# Nanobody substitutions against an Enterococcus asini flavodoxin domain-containing protein

The target is a flavodoxin domain-containing protein from Enterococcus asini.

Target sequence: MEKVVIYATKTGTSAAVAEKIAQEQKAERYSYKEMPSLTKEQAVIYVGSIYAGQILGLEKVAKRLAAASEVTLVTVGLMAPELAETQKLRAAAIKKAQSKGDFLLGAHFSLQGSLDLDKLSFPQRTLIKAMYKQGKKNPTGELGSIVTALENFQPFEWIQVTEVLEKLSV

Starting nanobody, numbered sequentially: EVKLVESGGGLVQPGGSLRLSCAASGFSISSAFMGWYRQTPGKQRDLVADISSGGYTDYGDSVKGRFTISRDNTKNTVYLQMNSLKPEDTAVYYCAAIFIEDLDQIYWGQGTQVTVSS

Structure prediction before any mutation:
């Protein structure tokens, strides 16, 4: 089974993840904007950033992905993957993409991207500060659980990719 | 595609009122953190009011008690009711959306001018 890596990124993290996966899988790598026609002899690894509540590019290419035998998704977003809220949001994004094209979903790996708060613009920092303020008032609510996850935020941890590669090699 | 369209700006006398509207398309406003910002020439955009996905609101100190943010999920629209307007409220007002998974992206409307003058 030939593997093809497709990536969709805004800030470069998903492209870097896709490059590492393609190297280790000895697979060709394409941006979703330039992906080739696929066949049932091919399995896709799609590495996509979360953007506006969707997996970037996935809805646009969903019909074309249906030509492949299977699609493994690797999603990258800012929320910790183990949170119920993250799982719910990413599952909804996958379901929406599948409504646009009948591709066969294999495994889904959720990764946590990084956010350098020092590089954010003043409006972004102000909005995040308002989020923190509201979440701390109600620590057991939706915002409170998200604020707690953000307070433990770390730079991008490449161990997450090593774990994906280990599971793909099985 | 995320799209935000503001309306309701204009010229108003001090002490007057205006209601701004922000019509959203391409997403449900109940899934995002929505806000109003304002900007005068040469300055950064300042937070005026925000409403979380769960409906919690917050306001900038200079507008607290005078402005009210609200939303209508069935019309996918966010509002800013502005009362007791002052000349220092003169600015371009922008609607904004932010998604928790991509906090490093703010989606902006085109802006609507509010001018408070005698």

All structures and outcomes here are computed predictions, with no experimental confirmation.

## Design 1: Y56->F

In silico, Y56->F should leave affinity about the same. In CDR2, Y56 rests against target Q134 and N138, whereas phenylalanine only grazes Q134. The hydroxyl appears dispensable, and the start remains the running best.

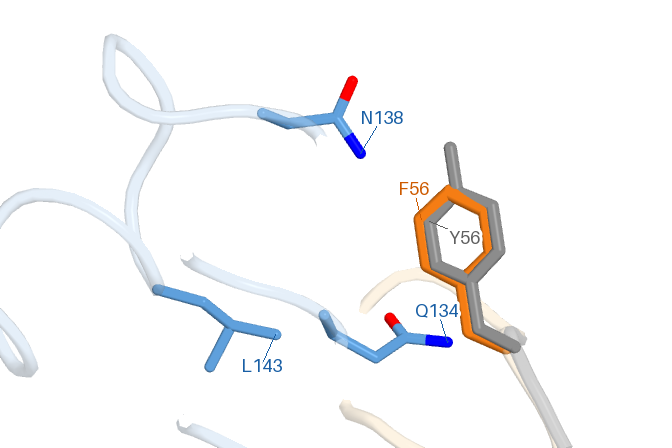
Y56->F, with the old side chain gray, the new one orange, and target Q134, N138 and L143 blue. Here and below, any dashes link polar atoms that lie close in one sampled model; a bond that most other predictions lack is treated as absent in the text.

## Design 2: Y56->G

Bottom line on Y56->G: much better predicted binding. Glycine trades the ring's packing for a backbone hydrogen bond to target Q134, while framework Y37 and L47 gain contact with target L127. Removing the ring may let the nanobody settle against this helix. This becomes the running best.

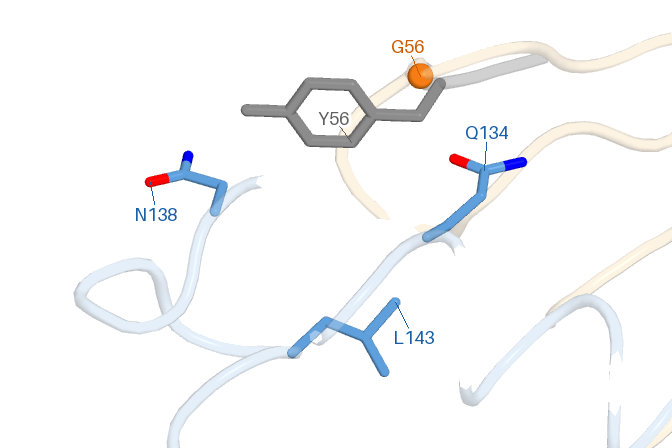
Y56->G beside target Q134, N138 and L143.

## Design 3: T57->G/L103->R

Introduced into the binder, T57->G/L103->R severely compromises predicted affinity. No reliable complex emerges. In the running best, CDR2's T57 is peripheral, but CDR3's L103 nestles among target L78, L115, I128 and M131. A charge in that hydrophobic patch is the likelier problem, though neither substitution is tested alone.

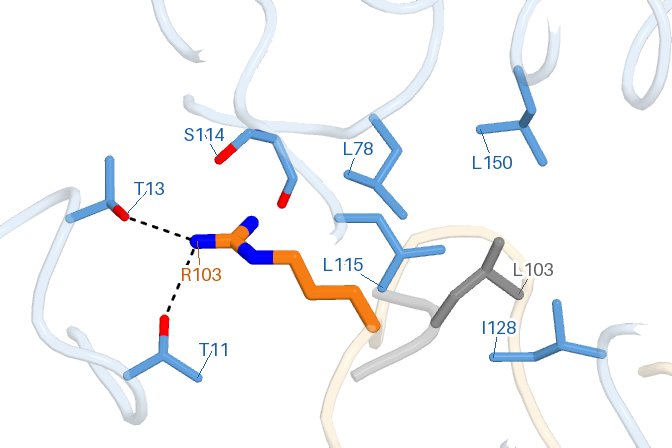
L103->R near target L78, L115, I128 and L150.

## Design 4: E101->D

In silico, E101->D should not appreciably alter affinity. Either acid at this CDR3 position forms a salt bridge with target R90 and hydrogen bonds to the backbone of target L78 and M79. The shorter reach seems sufficient, but the running best keeps E101.

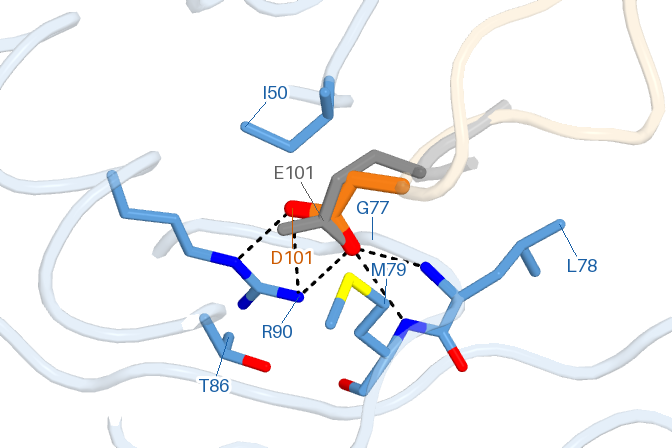
E101->D near target L78, M79 and R90.

## Design 5: G26->D/I98->L

Bottom line on G26->D/I98->L: improved predicted binding. Position 26 in CDR1, previously without a steady partner, gains a backbone hydrogen bond to target Q54. In CDR3, leucine meets target L127 and I128 just as isoleucine does. The new bond may help, though the effects cannot be separated. Both substitutions carry forward.

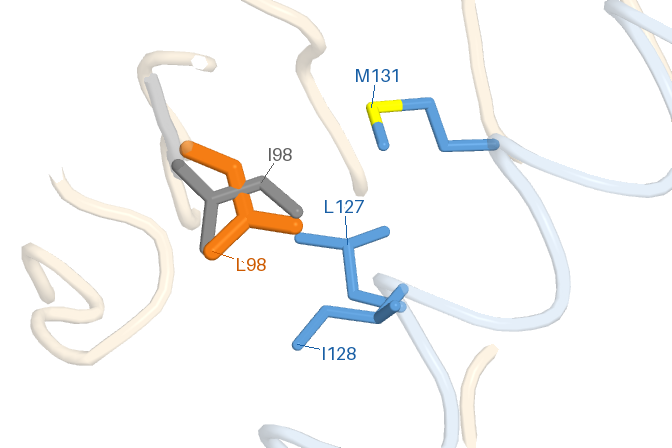
I98->L beside target L127, I128 and M131.

## Design 6: I100->A/Q105->E

Introduced into CDR3, I100->A/Q105->E gives a lower predicted affinity. I100 lies against target M79 and I146, whereas alanine only brushes the surface. E105 keeps glutamine's contact with target Y51 but finds no charged partner. Uncompensated loss of packing is a plausible cause, and the pair is dropped.

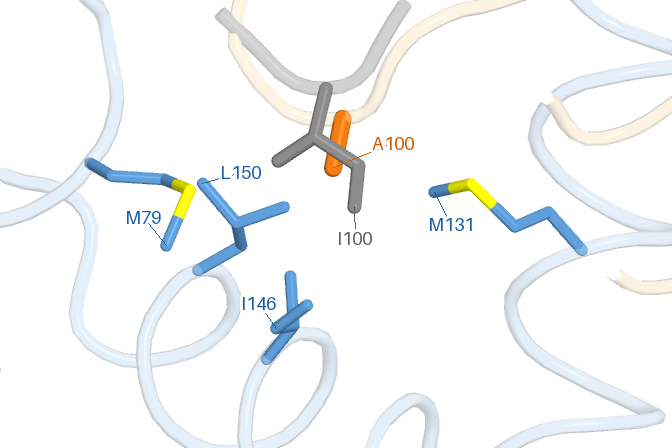
I100->A near target M79, I146 and L150.

## Design 7: D50->F/G56->N

In silico, D50->F/G56->N should lower affinity. Both CDR2 positions lose their hydrogen bonds to target Q134. F50 instead spreads over target L127, A130, M131 and Q134, and N56 reaches target L143. The added packing apparently cannot replace the polar bonds, so the running best stands.

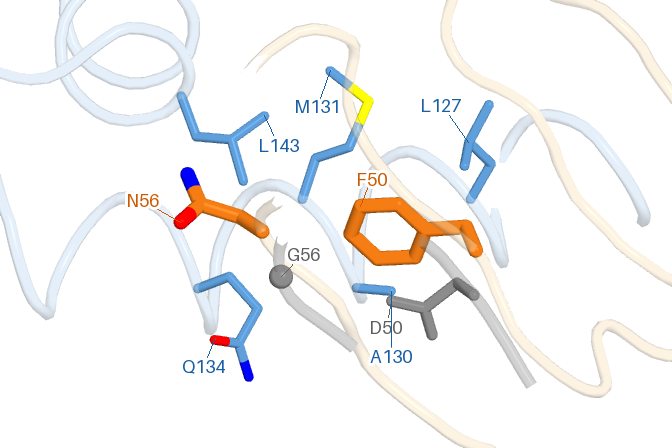
D50->F/G56->N near target L127, M131, Q134 and L143.

## Design 8: S31->I

Bottom line on S31->I: predicted binding essentially unaffected. This CDR1 serine skims target L89, and isoleucine adds only glancing contacts with target A52 and G53, probably too little to matter. Serine stays.

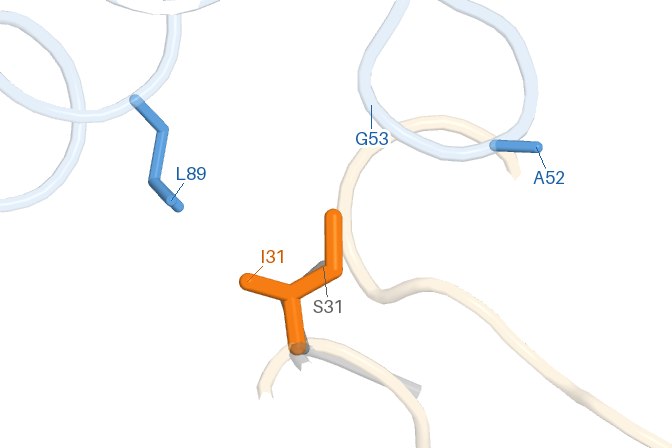
S31->I beside target A52, G53 and L89.

## Design 9: F33->W/F99->L

Introduced together, F33->W/F99->L gives a sharply reduced predicted affinity. CDR1's F33 covers target L127, A130, M131 and Q134; tryptophan gives up L127 and Q134 and reaches L143. In CDR3, L99 still touches target A52. The larger ring may fit the helix poorly, but losing the aromatic at 99 could matter too. Neither is kept.

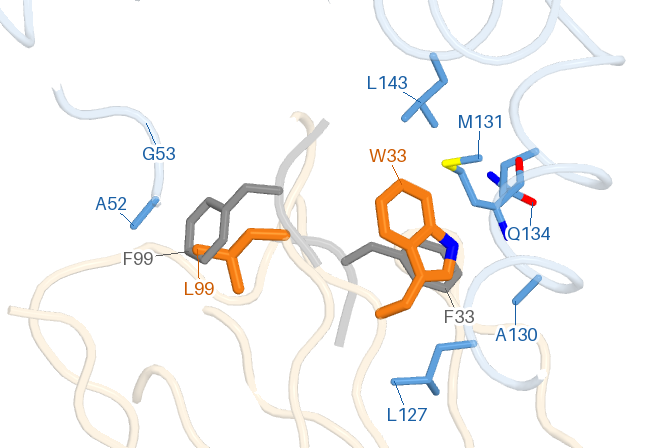
F33->W/F99->L near target A52, L127, M131 and Q134.

## Design 10: F27->V/E101->R

In silico, F27->V/E101->R should greatly lower affinity. CDR1's F27 has only faint contacts to lose. R101, however, forfeits the salt bridge to target R90 and the bonds to target L78 and M79, resting on L89 instead. Repulsion from R90 is a likely contributor, and the pair is discarded.

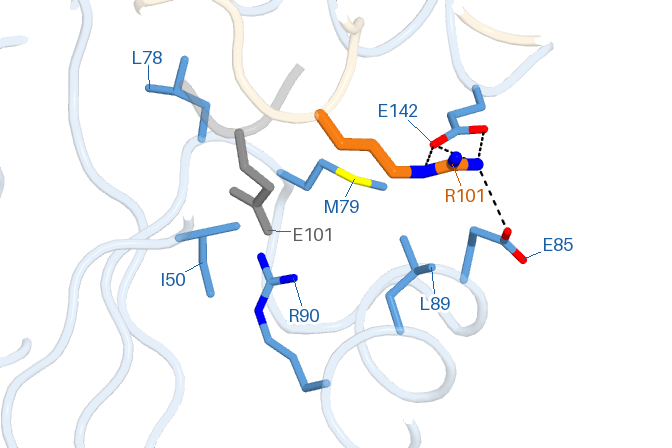
E101->R near target L78, M79, L89 and R90.

## Design 11: I100->A/D102->N

Bottom line on I100->A/D102->N: better modelled binding. A100 keeps target M79 but loses I146. Like aspartate, N102 contacts target Y51 and bonds to the A52 backbone, while binder D104 gains packing and a hydrogen bond with Y51. Since I100->A also appears in the poorer design 6, its partner seems to matter, perhaps because asparagine eases charge crowding in this acidic loop. Both join the running best.

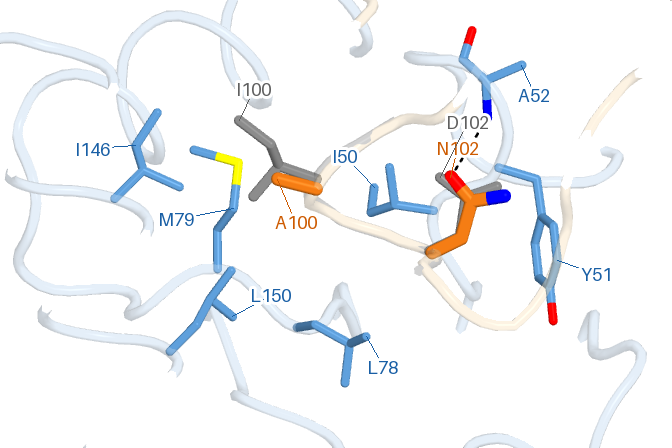
I100->A/D102->N near target Y51, A52, M79 and I146.

## Design 12: D50->N/A100->V

Introduced into the binder, D50->N/A100->V compromises predicted affinity. N50 retains one hydrogen bond to target Q134 but loses the backbone one, along with contact with target A130. Valine regains target I146, yet the pair still falls short. Either substitution could be responsible, and neither is retained.

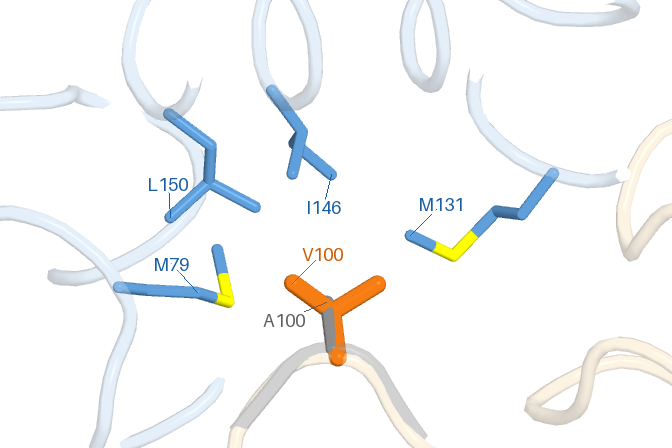
A100->V near target M79, M131 and I146.

## Design 13: S31->I/S53->G/L98->I/Q105->E

In silico, S31->I/S53->G/L98->I/Q105->E should raise affinity. E105 now forms a salt bridge with target K10, and I98 adds target M131 to its contacts. I31 meets target L89 as serine does, while G53 in CDR2 loses a marginal contact with target E142. The charge pair and extra packing are plausible contributors, though none is isolated. All four carry forward.

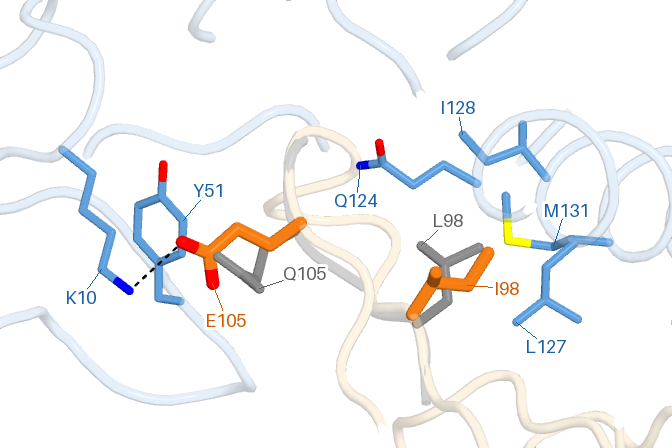
L98->I/Q105->E near target K10, Y51, L127 and M131.

## Design 14: A100->L/N102->D

Bottom line on A100->L/N102->D: much poorer predicted binding. Leucine leaves target M79 for M131, L143 and I146, and binder I98 loses its hold on M131. D102 keeps asparagine's contacts but restores a charge. Crowding, charge or both may be at fault, and the running best is unchanged.

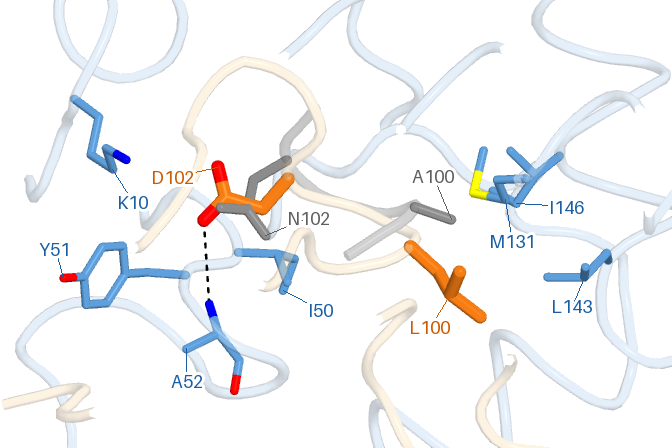
A100->L/N102->D near target Y51, A52, M131 and I146.

## Design 15: G35->S/E101->M

Introduced into the binder, G35->S/E101->M gives a far weaker expected affinity. With no dependable binding pose, only the old contacts offer clues. Methionine cannot reproduce E101's salt bridge to target R90, and serine adds bulk where CDR1's G35 approaches target L127. Losing the acid seems the larger cost. Both are dropped.

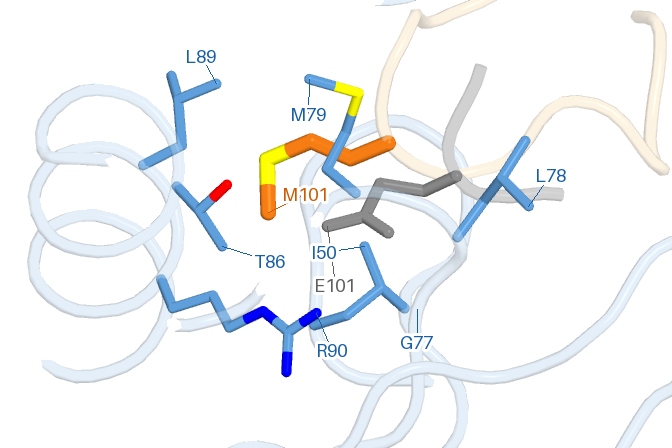
E101->M near target L78, M79 and R90.

## Design 16: D26->Q/G56->L/A100->L/N102->V

In silico, D26->Q/G56->L/A100->L/N102->V should lower affinity steeply. Q26 loses the hydrogen bond to target Q54, and V102 the one to target A52. L56 keeps its backbone bond and adds target N138, while L100 adds target E142 and L143. Binder D58 and D104 also lose polar links to target K137 and Y51, respectively. These losses probably outweigh the new packing, and nothing carries forward.

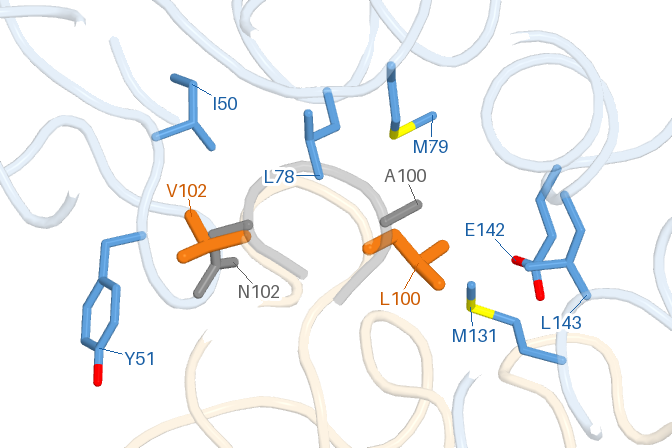
A100->L/N102->V near target Y51, M79, E142 and L143.

## Design 17: F99->T

Bottom line on F99->T: much poorer computed binding. The phenyl ring lies against target A52, which threonine scarcely reaches. This lone substitution suggests that covering the target loop takes a large nonpolar side chain. F99 stays.

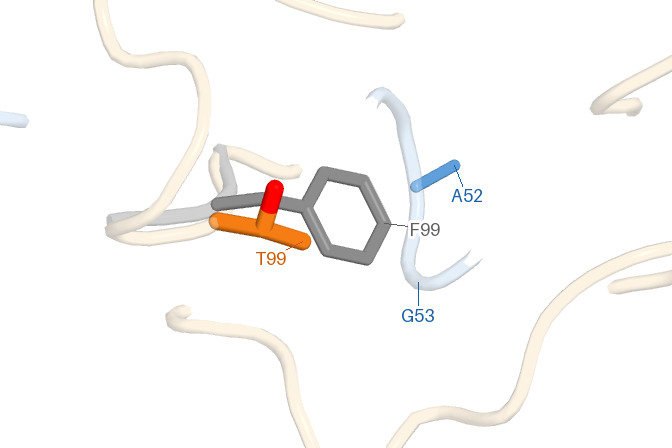
F99->T beside target A52 and G53.

## Design 18: D58->L

Introduced into CDR2, D58->L severely compromises predicted affinity. Aspartate forms salt bridges with target K133 and K137. Leucine sits on target A130 and Q134 instead, and binder F33 loses both of those residues as well as L127. The lysines appear to call for an acid, so D58 stays.

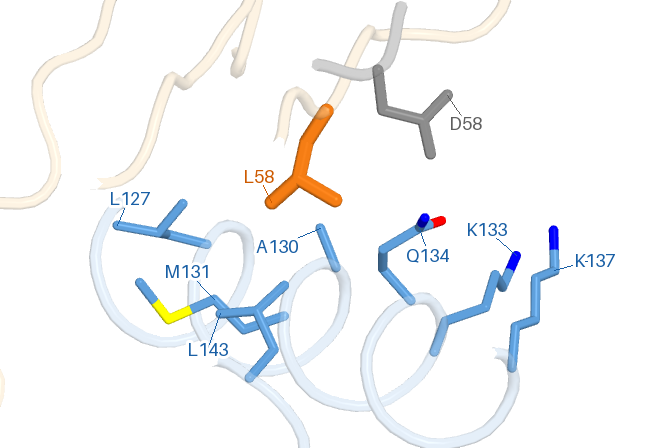
D58->L near target A130, K133, Q134 and K137.

## The overall best

Design 13 ranks highest, with predicted binding far better than the start. Its net substitutions are G26->D/S31->I/S53->G/Y56->G/I100->A/D102->N/Q105->E.

Final sequence: EVKLVESGGGLVQPGGSLRLSCAASDFSISIAFMGWYRQTPGKQRDLVADISGGGGTDYGDSVKGRFTISRDNTKNTVYLQMNSLKPEDTAVYYCAAIFAENLDEIYWGQGTQVTVSS

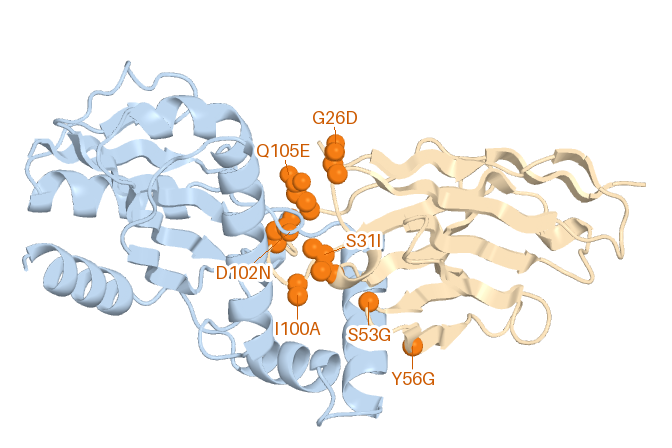
The final complex, with the target pale blue, the binder pale orange and side chains that differ from the start as orange spheres.

## What this target wants from a binder

The predictions favor hydrophobic binder residues F33, I98 and L103 around target L127, I128 and M131, supported by framework Y37 and L47, with F99 covering target A52. They also favor acids facing the target's basic residues: D58 for K133 and K137, glutamate or aspartate at 101 for R90, and possibly E105 for K10.

Binder G56, which joins D50 in bonding to target Q134, is the clearest single gain. D26 and the A100/N102 pair are supported only in combinations.

The predictions argue against a ring at binder position 56, threonine at 99 and leucine at 58. With less certainty about individual blame, they also disfavor losing the acid at 50 or 101, leucine at 100 and arginine at 103.